# Fitting a minibinder to a GspH domain

A phenylalanine stands out from one of the target's helices, with aspartates, glutamines and a serine for neighbors and a pair of strands alongside. This site belongs to a general secretion pathway GspH domain-containing protein from Bacillaceae, and the binder is a 64-residue miniprotein. All structures here are computed, and every change in binding reflects how a structure prediction model judges the variant's interface, with nothing measured.

Target sequence: MTNNSFHSDVVARQIKDDLLFAQQTAMSQGRQTYVRFNQNTYRVQFSVSEIILQRESIPHLSARSSSLPLQSISFQPSGHPTHSGQFFVTIGEQTYRYTIYLGKGMISYAKQ

Starting binder: MSFEILRRFAGEPPPPELIDRAERLARAGDKRALRRAVRDVVREAKSPRWTRGFRFFVNNYYLQ

This is the structural model for those sequences.
């Protein structure tokens, strides 16, 4: 069994990839996409009724707003995020800072 | 990453056997064969919107 740090690192990378996917999907489908976090889960969606991708049963996952409110994590059909800034995701005992920059394709994260 | 996500994309997909082959190659990790399978999907494209979504999906999760 891998240690908690290694497992959380895998999930953190997956979140970055899913954010990129949300951006790419907004461009390819010509519709705004949203990324929504809840306790132990998150999803990529066009709307509350049109979920594209859902990740469930992620132990001890929680997100919190910083300069980018969690409800503002979304991408326009152009690929631009609607808001730039930072938010945090805790996975188990590890916390990661995600940064969504202005412009297209600029998403990074760092372990705290 | 499951190819079931592709059902959420707008537009008519190409024949399902081409998508199934791409999925098998993606799961196998055979990137060169997968790139060729993607080309076949694009060649049989019925919808540009569906096809763009498909290409982004495969690139993001299997060809990066």
């Amino acid at each position: 069994m891998t240690n908690n740090s290694f497992h959380s690192d895998v999930v953190a990378r997956q979140i970055k990839d899913d954010l990129l996917f949300a951006q790419q999907t907004a461009m390819s489908q010509g519709r705004q996409t949203y990324v929504r976090f809840n306790q132990n889960t998150y999803r990529v969606q066009f709307s509350v009724s049109e979920i594209i991708l859902q990740r469930e049963s992620i132990p001890h996952l929680s997100a919190r707003s910083s300069s980018l409110p969690l409800q503002s994590i979304s991408f326009q059909p152009s690929g631009h995020p609607t808001h730039s800034g930072q938010f945090f995701v805790t996975i188990g005992e590890q916390t990661y800072r995600y940064t969504i920059y202005l412009g297209k394709g600029m998403i990074s994260y760092a372990k705290q | 990453m499951s190819f079931e996500i592709l059902r959420r994309f707008a537009g008519e997909p190409p024949p399902p056997e081409l998508i199934d082959r791409a999925e098998r190659l993606a799961r196998a990790g055979d990137k060169r064969a997968l790139r060729r399978a993607v080309r076949d999907v694009v060649r049989e494209a019925k919808s540009p919107r569906w096809t763009r979504g498909f290409r982004f999906f495969v690139n993001n999760y299997y060809l990066q």

At the outset, the binder's Ile5, Phe9, Phe57 and Tyr61 gather around that phenylalanine, the target's Phe21. Binder helix 4 reaches along the target's helix from Gln29 to Asp17, while helix 1 meets the strand bearing target Ile51 and Ile52. All swaps are in the binder, and each candidate is made from, and compared with, the best design so far.

## Glycine in place of Ala10, glutamate in place of Arg49, serine in place of Phe56

Computed binding goes down. Ala10, in a loop, and Arg49, on helix 4, both hydrogen-bond to target Gln29 through their backbones, and Phe56 rests on target Gln24 and Ser28. The model cannot place this candidate reliably, so its new contacts are unknown. A looser loop, a reversed charge or the missing ring could each contribute. The starting design is kept.

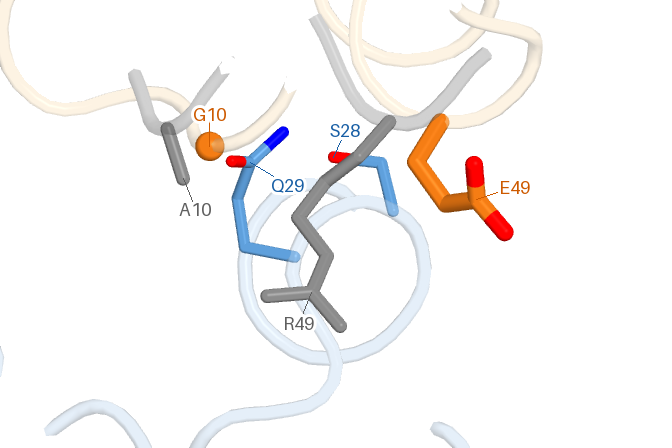
Glutamate in place of Arg49 and glycine in place of Ala10 near target Ser28 and Gln29, with old side chains gray, new ones orange and target residues blue. Each close-up shows one of several predicted models, with close polar atoms joined by dashes; the text goes by what most predictions agree on, which may be fewer bonds.

## Leucine in place of Asn60, phenylalanine in place of Tyr61

The calculation strongly disfavors this pair. On helix 4, Asn60 hydrogen-bonds to the backbone of target Asp17, while Tyr61 bonds to target Asp18 and leans on Phe21. Neither new side chain can make such bonds, which may be why no dependable pose emerges. Both swaps are dropped.

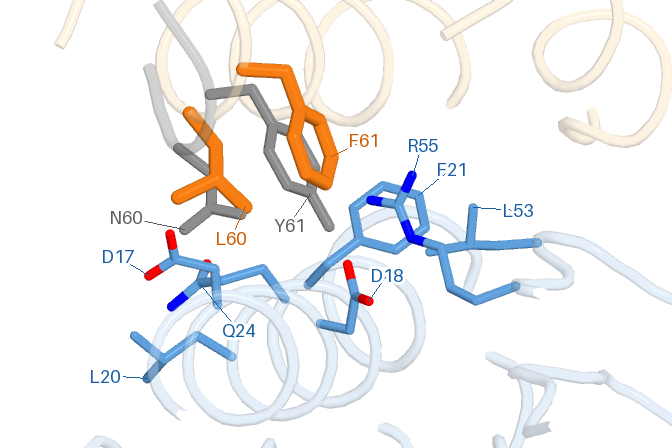
Phenylalanine in place of Tyr61 and leucine in place of Asn60, by target Asp17, Asp18 and Phe21.

## Aspartate in place of Ile5, lysine in place of Arg8, phenylalanine in place of Tyr61

These swaps are predicted to be very harmful, and the candidate is set aside. On helix 1, Ile5 lies against target Phe21, and Arg8 touches target Ile52 and bonds to the Ile51 backbone. The new pose is uncertain, but a carboxylate is a poor partner for an aromatic face, lysine offers fewer hydrogen-bond donors than arginine, and position 61 again lacks its hydroxyl.

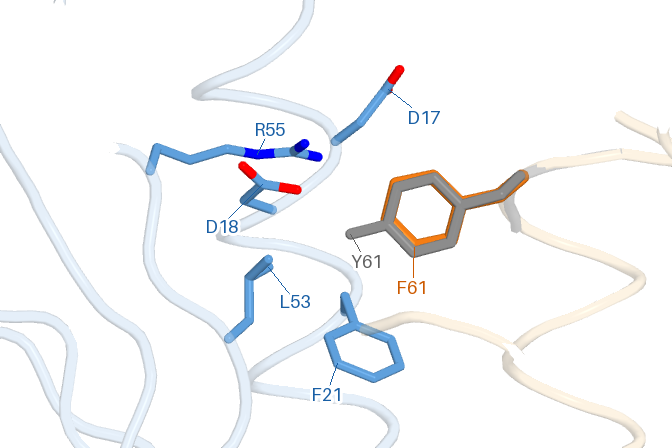
Phenylalanine in place of Tyr61, overlaid on the earlier pose near target Asp18 and Phe21.

## Serine in place of Ile5, glutamine in place of Arg49, leucine in place of Phe56

Predicted binding falls sharply, so nothing carries forward. All three side chains shrink, at positions that cover target Phe21, Gln29 and the Gln24–Ser28 patch, respectively. Lost packing is a plausible cause, though without a trustworthy complex it cannot be traced to any one swap.

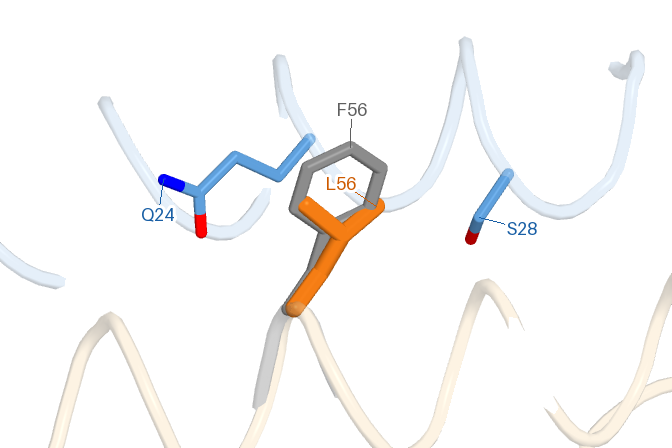
Leucine in place of Phe56, overlaid on the earlier pose beside target Gln24 and Ser28.

## Methionine in place of Leu6, alanine in place of Gly53

Together these are predicted to diminish binding greatly, and neither is kept. Leu6, on helix 1, has no lasting contact with the target, and Gly53, on helix 4, only grazes target Ser28 and Gln29. Such sparse contacts do not explain the result. An added methyl might crowd a close approach, but the binder's placement is too uncertain to tell.

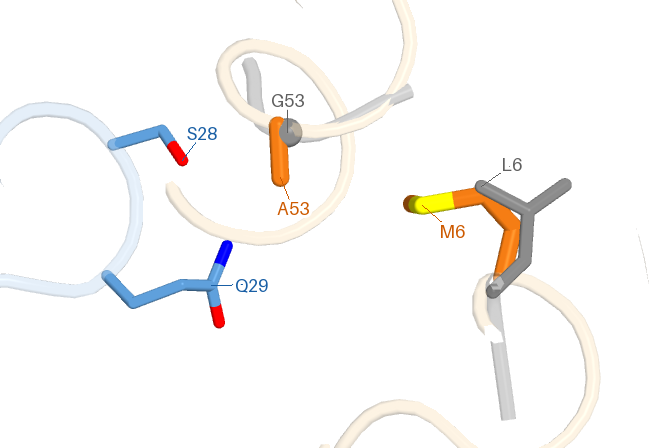
Alanine in place of Gly53 and methionine in place of Leu6, overlaid on the earlier pose with target Ser28 and Gln29.

## Tyrosine in place of Phe56, valine in place of Phe57

Computed binding drops steeply, leaving the starting design in front. These neighboring rings cover the target's helix, Phe56 at Gln24 and Ser28 and Phe57 at Phe21. Valine has less reach and is less comfortable in a helix, while tyrosine brings a hydroxyl that needs room and a partner. Either may underlie the poorly defined pose.

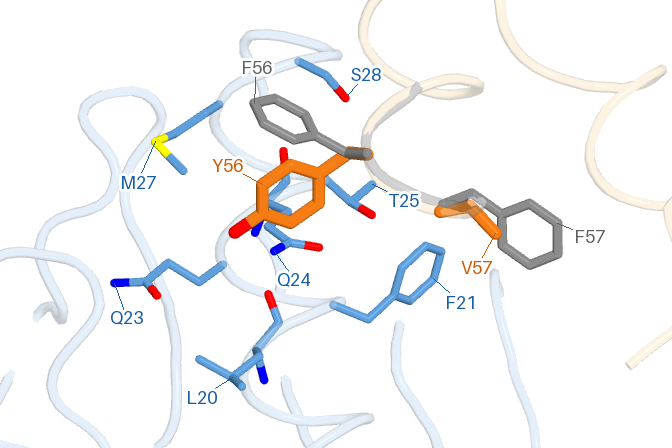
Tyrosine in place of Phe56 and valine in place of Phe57, facing target Phe21, Gln24 and Ser28.

## Leucine in place of Ile5, tyrosine in place of Phe9, tryptophan in place of Arg49

The calculation heavily disfavors this candidate, which is discarded. Ile5 and the loop residue Phe9 share target Phe21, and Phe9 and Arg49 share target Gln29. The first two swaps are conservative, while the third puts a rigid double ring where a flexible chain lay. Poor shape matching is possible, but no reliable pose is available to show it.

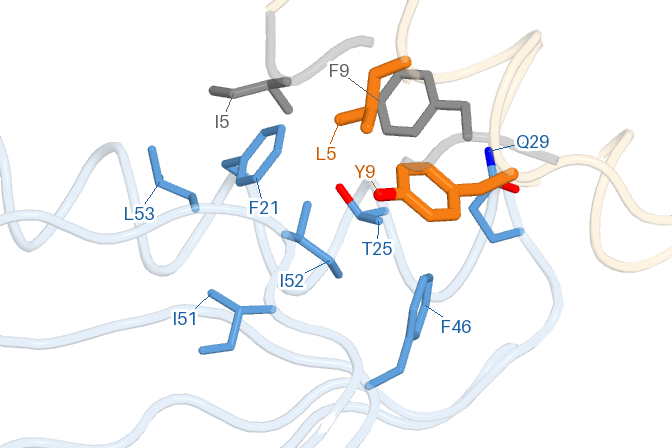
Tyrosine in place of Phe9 and leucine in place of Ile5, near target Phe21, Gln29 and Ile52.

## Alanine in place of Leu25, phenylalanine in place of Trp50, methionine in place of Phe56

This set is predicted to be harmful and goes no further. Neither Leu25 on helix 2 nor Trp50 on helix 4 keeps in contact with the target, so shrinking them may affect the binder's own packing. Methionine also removes the flat ring over target Gln24 and Ser28. The docking is too doubtful to separate these possibilities.

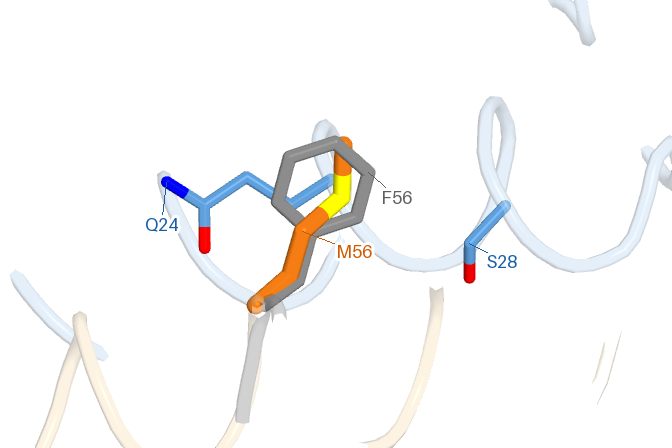
Methionine in place of Phe56, next to target Gln24 and Ser28.

## Tyrosine in place of Phe56, asparagine in place of Phe57

Computed binding goes down by a wide margin, and the model finds no convincing placement. Asparagine puts a small polar amide where a ring met target Phe21. Both it and the earlier valine remove that ring, but both come with Tyr56, so the two positions cannot be judged separately. The starting design stays.

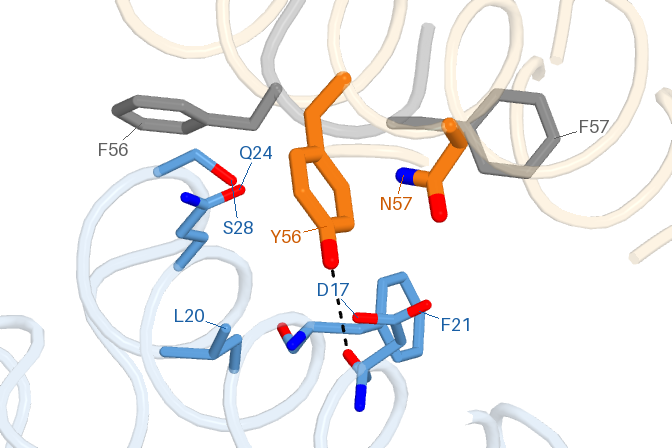
Tyrosine in place of Phe56 and asparagine in place of Phe57, by target Phe21, Gln24 and Ser28.

## Methionine in place of Ile5, glutamine in place of Ala10, phenylalanine in place of Asn60

These swaps are predicted to boost binding greatly, and the candidate becomes the best design so far. Met5 keeps the contact with target Phe21 and also reaches Ile52, as suits a long, flexible nonpolar chain. Gln10 retains the backbone bond to target Gln29 and now lies against Gln29 and Arg31. Phe60 gives up the hydrogen bond to target Asp17 and rests on that residue instead.

Nearby, binder Arg8 moves from target Ile52 to Phe46, Phe9 moves from target Phe21 to Thr25, and Arg49 gains a bond to the target's Ser28 backbone. Broader packing probably accounts for the gain, though no single swap can claim it.

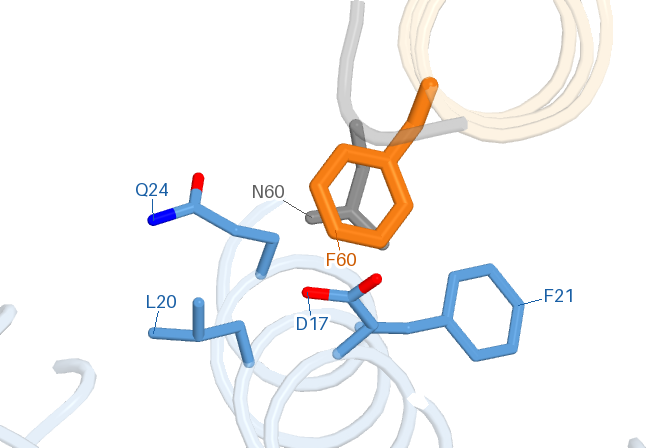
Phenylalanine in place of Asn60, beside target Asp17, Leu20 and Phe21.

## Arginine in place of Gln10, glutamine in place of Arg52, serine in place of Tyr61

The predicted effect is very harmful, so the design with Met5, Gln10 and Phe60 stands. Gln10 touches target Arg31, where a second arginine could be repelled. Arg52, on helix 4, lies on target Ser28 and bonds to its backbone, which glutamine may be too short to do. Serine offers little to replace Tyr61's contacts with target Asp18 and Phe21. With the pose unresolved, these remain inferences.

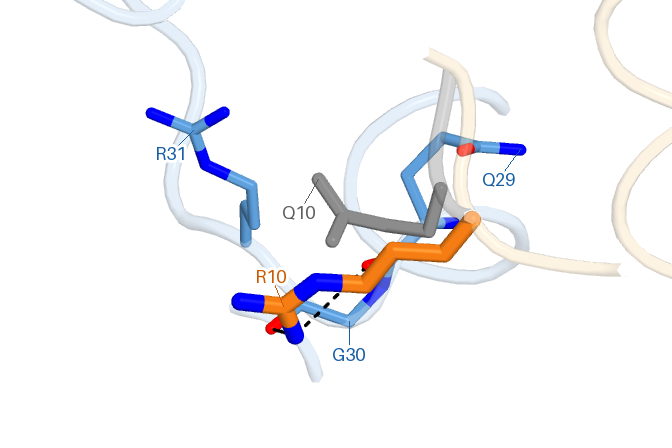
Arginine in place of Gln10, near target Gln29, Gly30 and Arg31.

## Glutamine in place of Phe9, lysine in place of Phe60, arginine in place of Tyr61

Computed binding plunges, and the swaps are abandoned. Three rings go at once: Phe9 from target Thr25 and Gln29, Phe60 from Asp17, and Tyr61 from Asp18 and Phe21. Positive charges might seem suited to the two aspartates, yet no credible complex forms, suggesting that charge does not make up for the lost packing here.

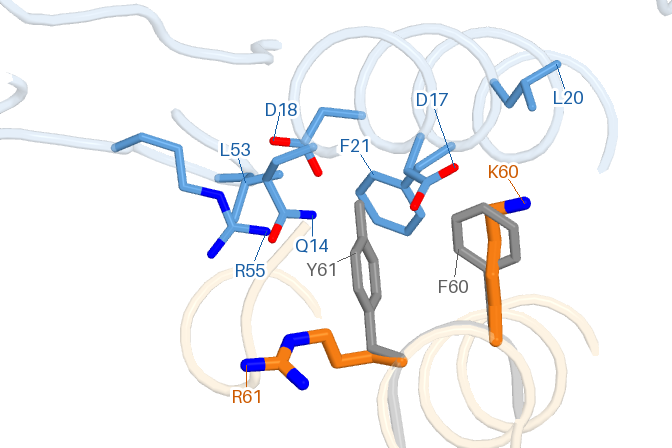
Arginine in place of Tyr61 and lysine in place of Phe60, overlaid on the earlier pose by target Asp17, Asp18 and Phe21.

## Isoleucine in place of Met5, leucine in place of Phe56

This pair is strongly disfavored by the calculation and is not retained. Met5 spans target Phe21 and Ile52, whereas isoleucine reached only Phe21 in the starting design. Phe56 now sits on target Phe21 and Gln24, and leucine is smaller. The model is unsure where the binder goes, and either swap could be responsible.

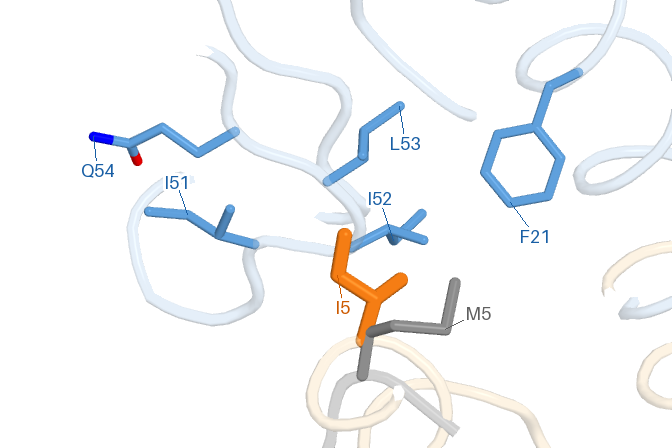
Isoleucine in place of Met5, overlaid on the earlier pose near target Phe21 and Ile52.

## Histidine in place of Phe9, methionine in place of Phe56, leucine in place of Phe57

Predicted binding is greatly diminished, and the best design so far is unchanged. Histidine brings a more polar ring to the position facing target Thr25 and Gln29, while both helix 4 phenylalanines on target Phe21 become aliphatic. Losing so much flat surface at once may be what leaves the pose ill defined.

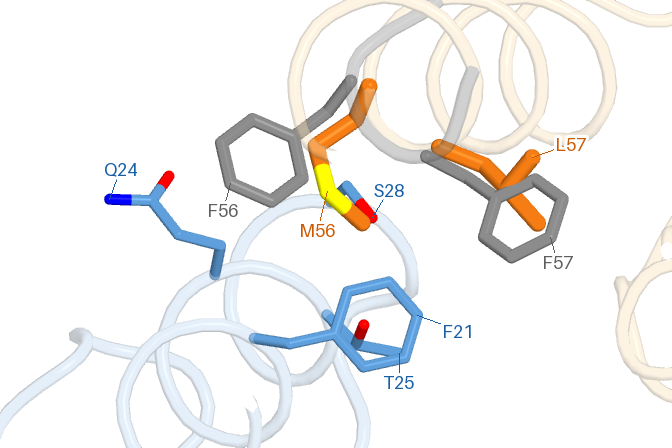
Methionine in place of Phe56 and leucine in place of Phe57, opposite target Phe21 and Gln24.

## Isoleucine in place of Met5, asparagine in place of Tyr61

Computed binding goes down sharply, and this candidate is also put aside. Asparagine is probably too short to reproduce Tyr61's hold on target Asp18 and Phe21, and isoleucine may give up Met5's reach to target Ile52. No secure placement shows which matters more.

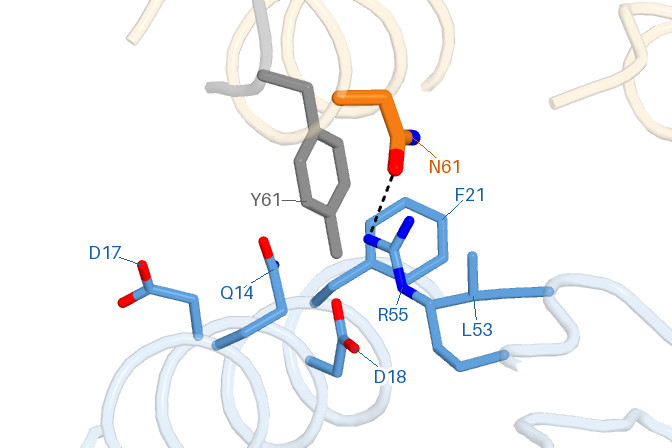
Asparagine in place of Tyr61, near target Asp18, Phe21 and Leu53.

## Tyrosine in place of Phe56, glutamine in place of Tyr61

The two swaps are predicted to be highly harmful and are dropped. Both positions border target Phe21: one gains a hydroxyl, and the other trades its ring for an amide. The resulting contacts cannot be trusted. Every candidate with Tyr56 has fared badly, though each carries a second swap.

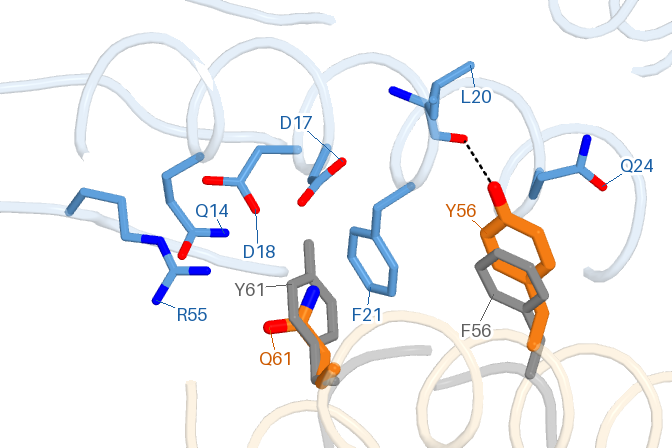
Glutamine in place of Tyr61 and tyrosine in place of Phe56, around target Asp18, Phe21 and Gln24.

## Isoleucine in place of Met5, alanine in place of Gln10, aspartate in place of Pro16

The calculation strongly disfavors this candidate, gives it no firm pose and leaves the best design so far in place. Two swaps restore starting residues, presumably giving back Met5's contact with target Ile52 and Gln10's packing on target Gln29 and Arg31. Pro16, on helix 2, makes no persistent target contact, so any effect there is likely indirect.

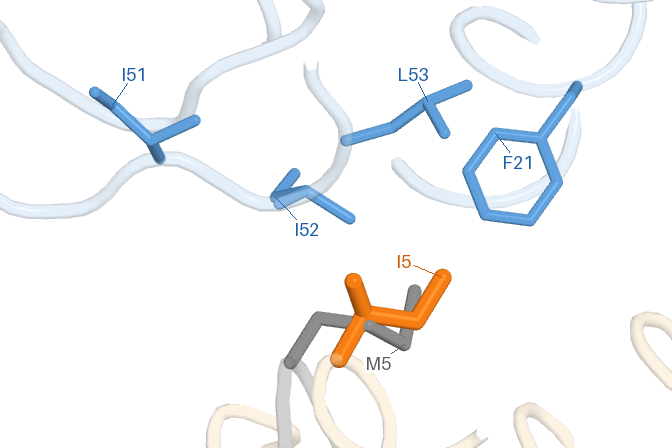
Isoleucine in place of Met5, by target Phe21, Ile51 and Ile52.

## Leucine in place of Phe56, asparagine in place of Tyr61

Computed binding goes up substantially, and this becomes the best design so far. The binder shifts on the target. Leu56 still covers target Phe21 and Gln24, while Asn61 leaves Asp18 and Phe21 and hydrogen-bonds to the backbone of target Ile52, a fitting task for a short amide. Binder Met1 gains target Ile51 and Ile52, and Met5 moves from target Phe21 to Phe46. Binder Arg8 loses its contact with Phe46 and its bond to Ile51.

Each of these swaps fared badly alongside isoleucine in place of Met5. Perhaps they need methionine there, or perhaps both rings must shrink before the binder can settle into this pose.

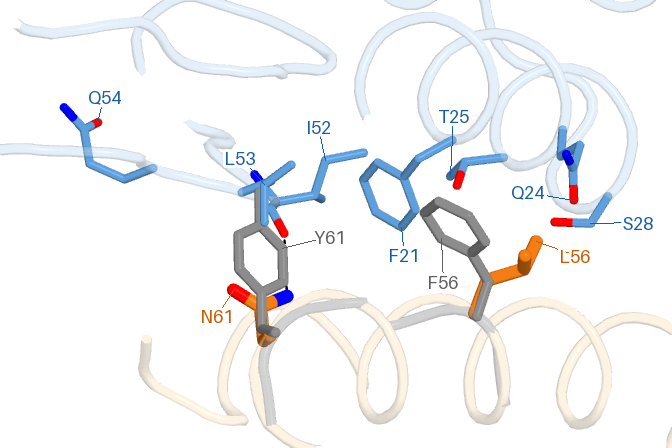
Asparagine in place of Tyr61 and leucine in place of Phe56, with the old binder laid onto the new pose near target Phe21, Gln24 and Ile52.

## Arginine in place of Asn61, histidine in place of Gln64

This pair is predicted to diminish binding severely and is not adopted. Asn61 bonds to the target's Ile52 backbone, and Gln64, the binder's last residue, bonds to target Gln14 and Arg55. A long arginine may not fit asparagine's spot and brings positive charge toward Arg55, while histidine may miss glutamine's partners. The pose is too unreliable to confirm either idea.

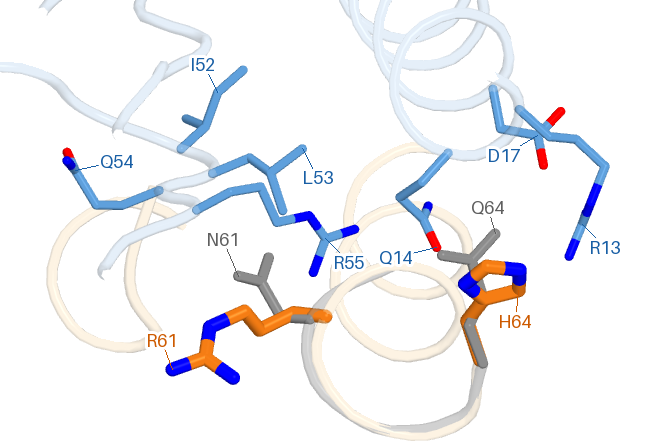
Histidine in place of Gln64 and arginine in place of Asn61, overlaid on the earlier pose near target Gln14, Ile52 and Arg55.

## The final design and the target's preferences

The best design overall carries Met5, Gln10, Leu56, Phe60 and Asn61. Its modelled interface is confident, and its predicted binding is far better than at the start.

Final binder: MSFEMLRRFQGEPPPPELIDRAERLARAGDKRALRRAVRDVVREAKSPRWTRGFRLFVNFNYLQ

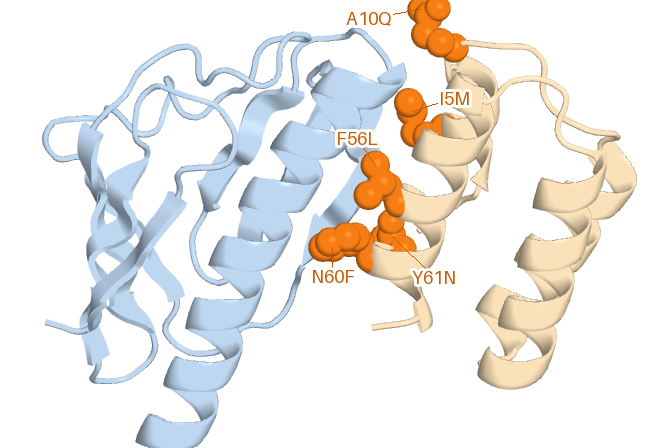
The whole final complex, with the target pale blue, the binder pale orange and side chains that differ from the start as orange spheres.

The predictions favor nonpolar cover over both the target's helix and its strands. Binder Leu56 and Phe60 cover target Phe21, extending to Gln24 and Asp17, respectively. On the strands, binder Met1, Met5 and Phe57 meet target Ile52, and Met5 and Phe9 meet target Phe46. That points to long, flexible nonpolar chains at positions 1 and 5, rings at 9, 57 and 60, and a compact hydrophobic residue at 56 paired with asparagine at 61.

Polar contacts frame this packing. The backbones of binder Gln10 and Arg49 bond to target Gln29, with Arg49 and Arg52 lying on target Ser28, and binder Arg8 forms a salt bridge with target Glu50. At the other end, the favored design has a short amide at 61 for the target's Ile52 backbone, a backbone bond from Phe60 to target Arg55, and glutamine at 64 for target Gln14 and Arg55.

The calculation disfavors candidates that shorten Met5, put polar residues at 9 or smaller ones at 57, use tyrosine at 56, or bring positive charge to 60 or 61. Every such swap comes with others, so these are cautions about combinations. What the predictions favor is continuous packing from target Phe21 across to Phe46 and Ile52, with hydrogen bonds at both ends.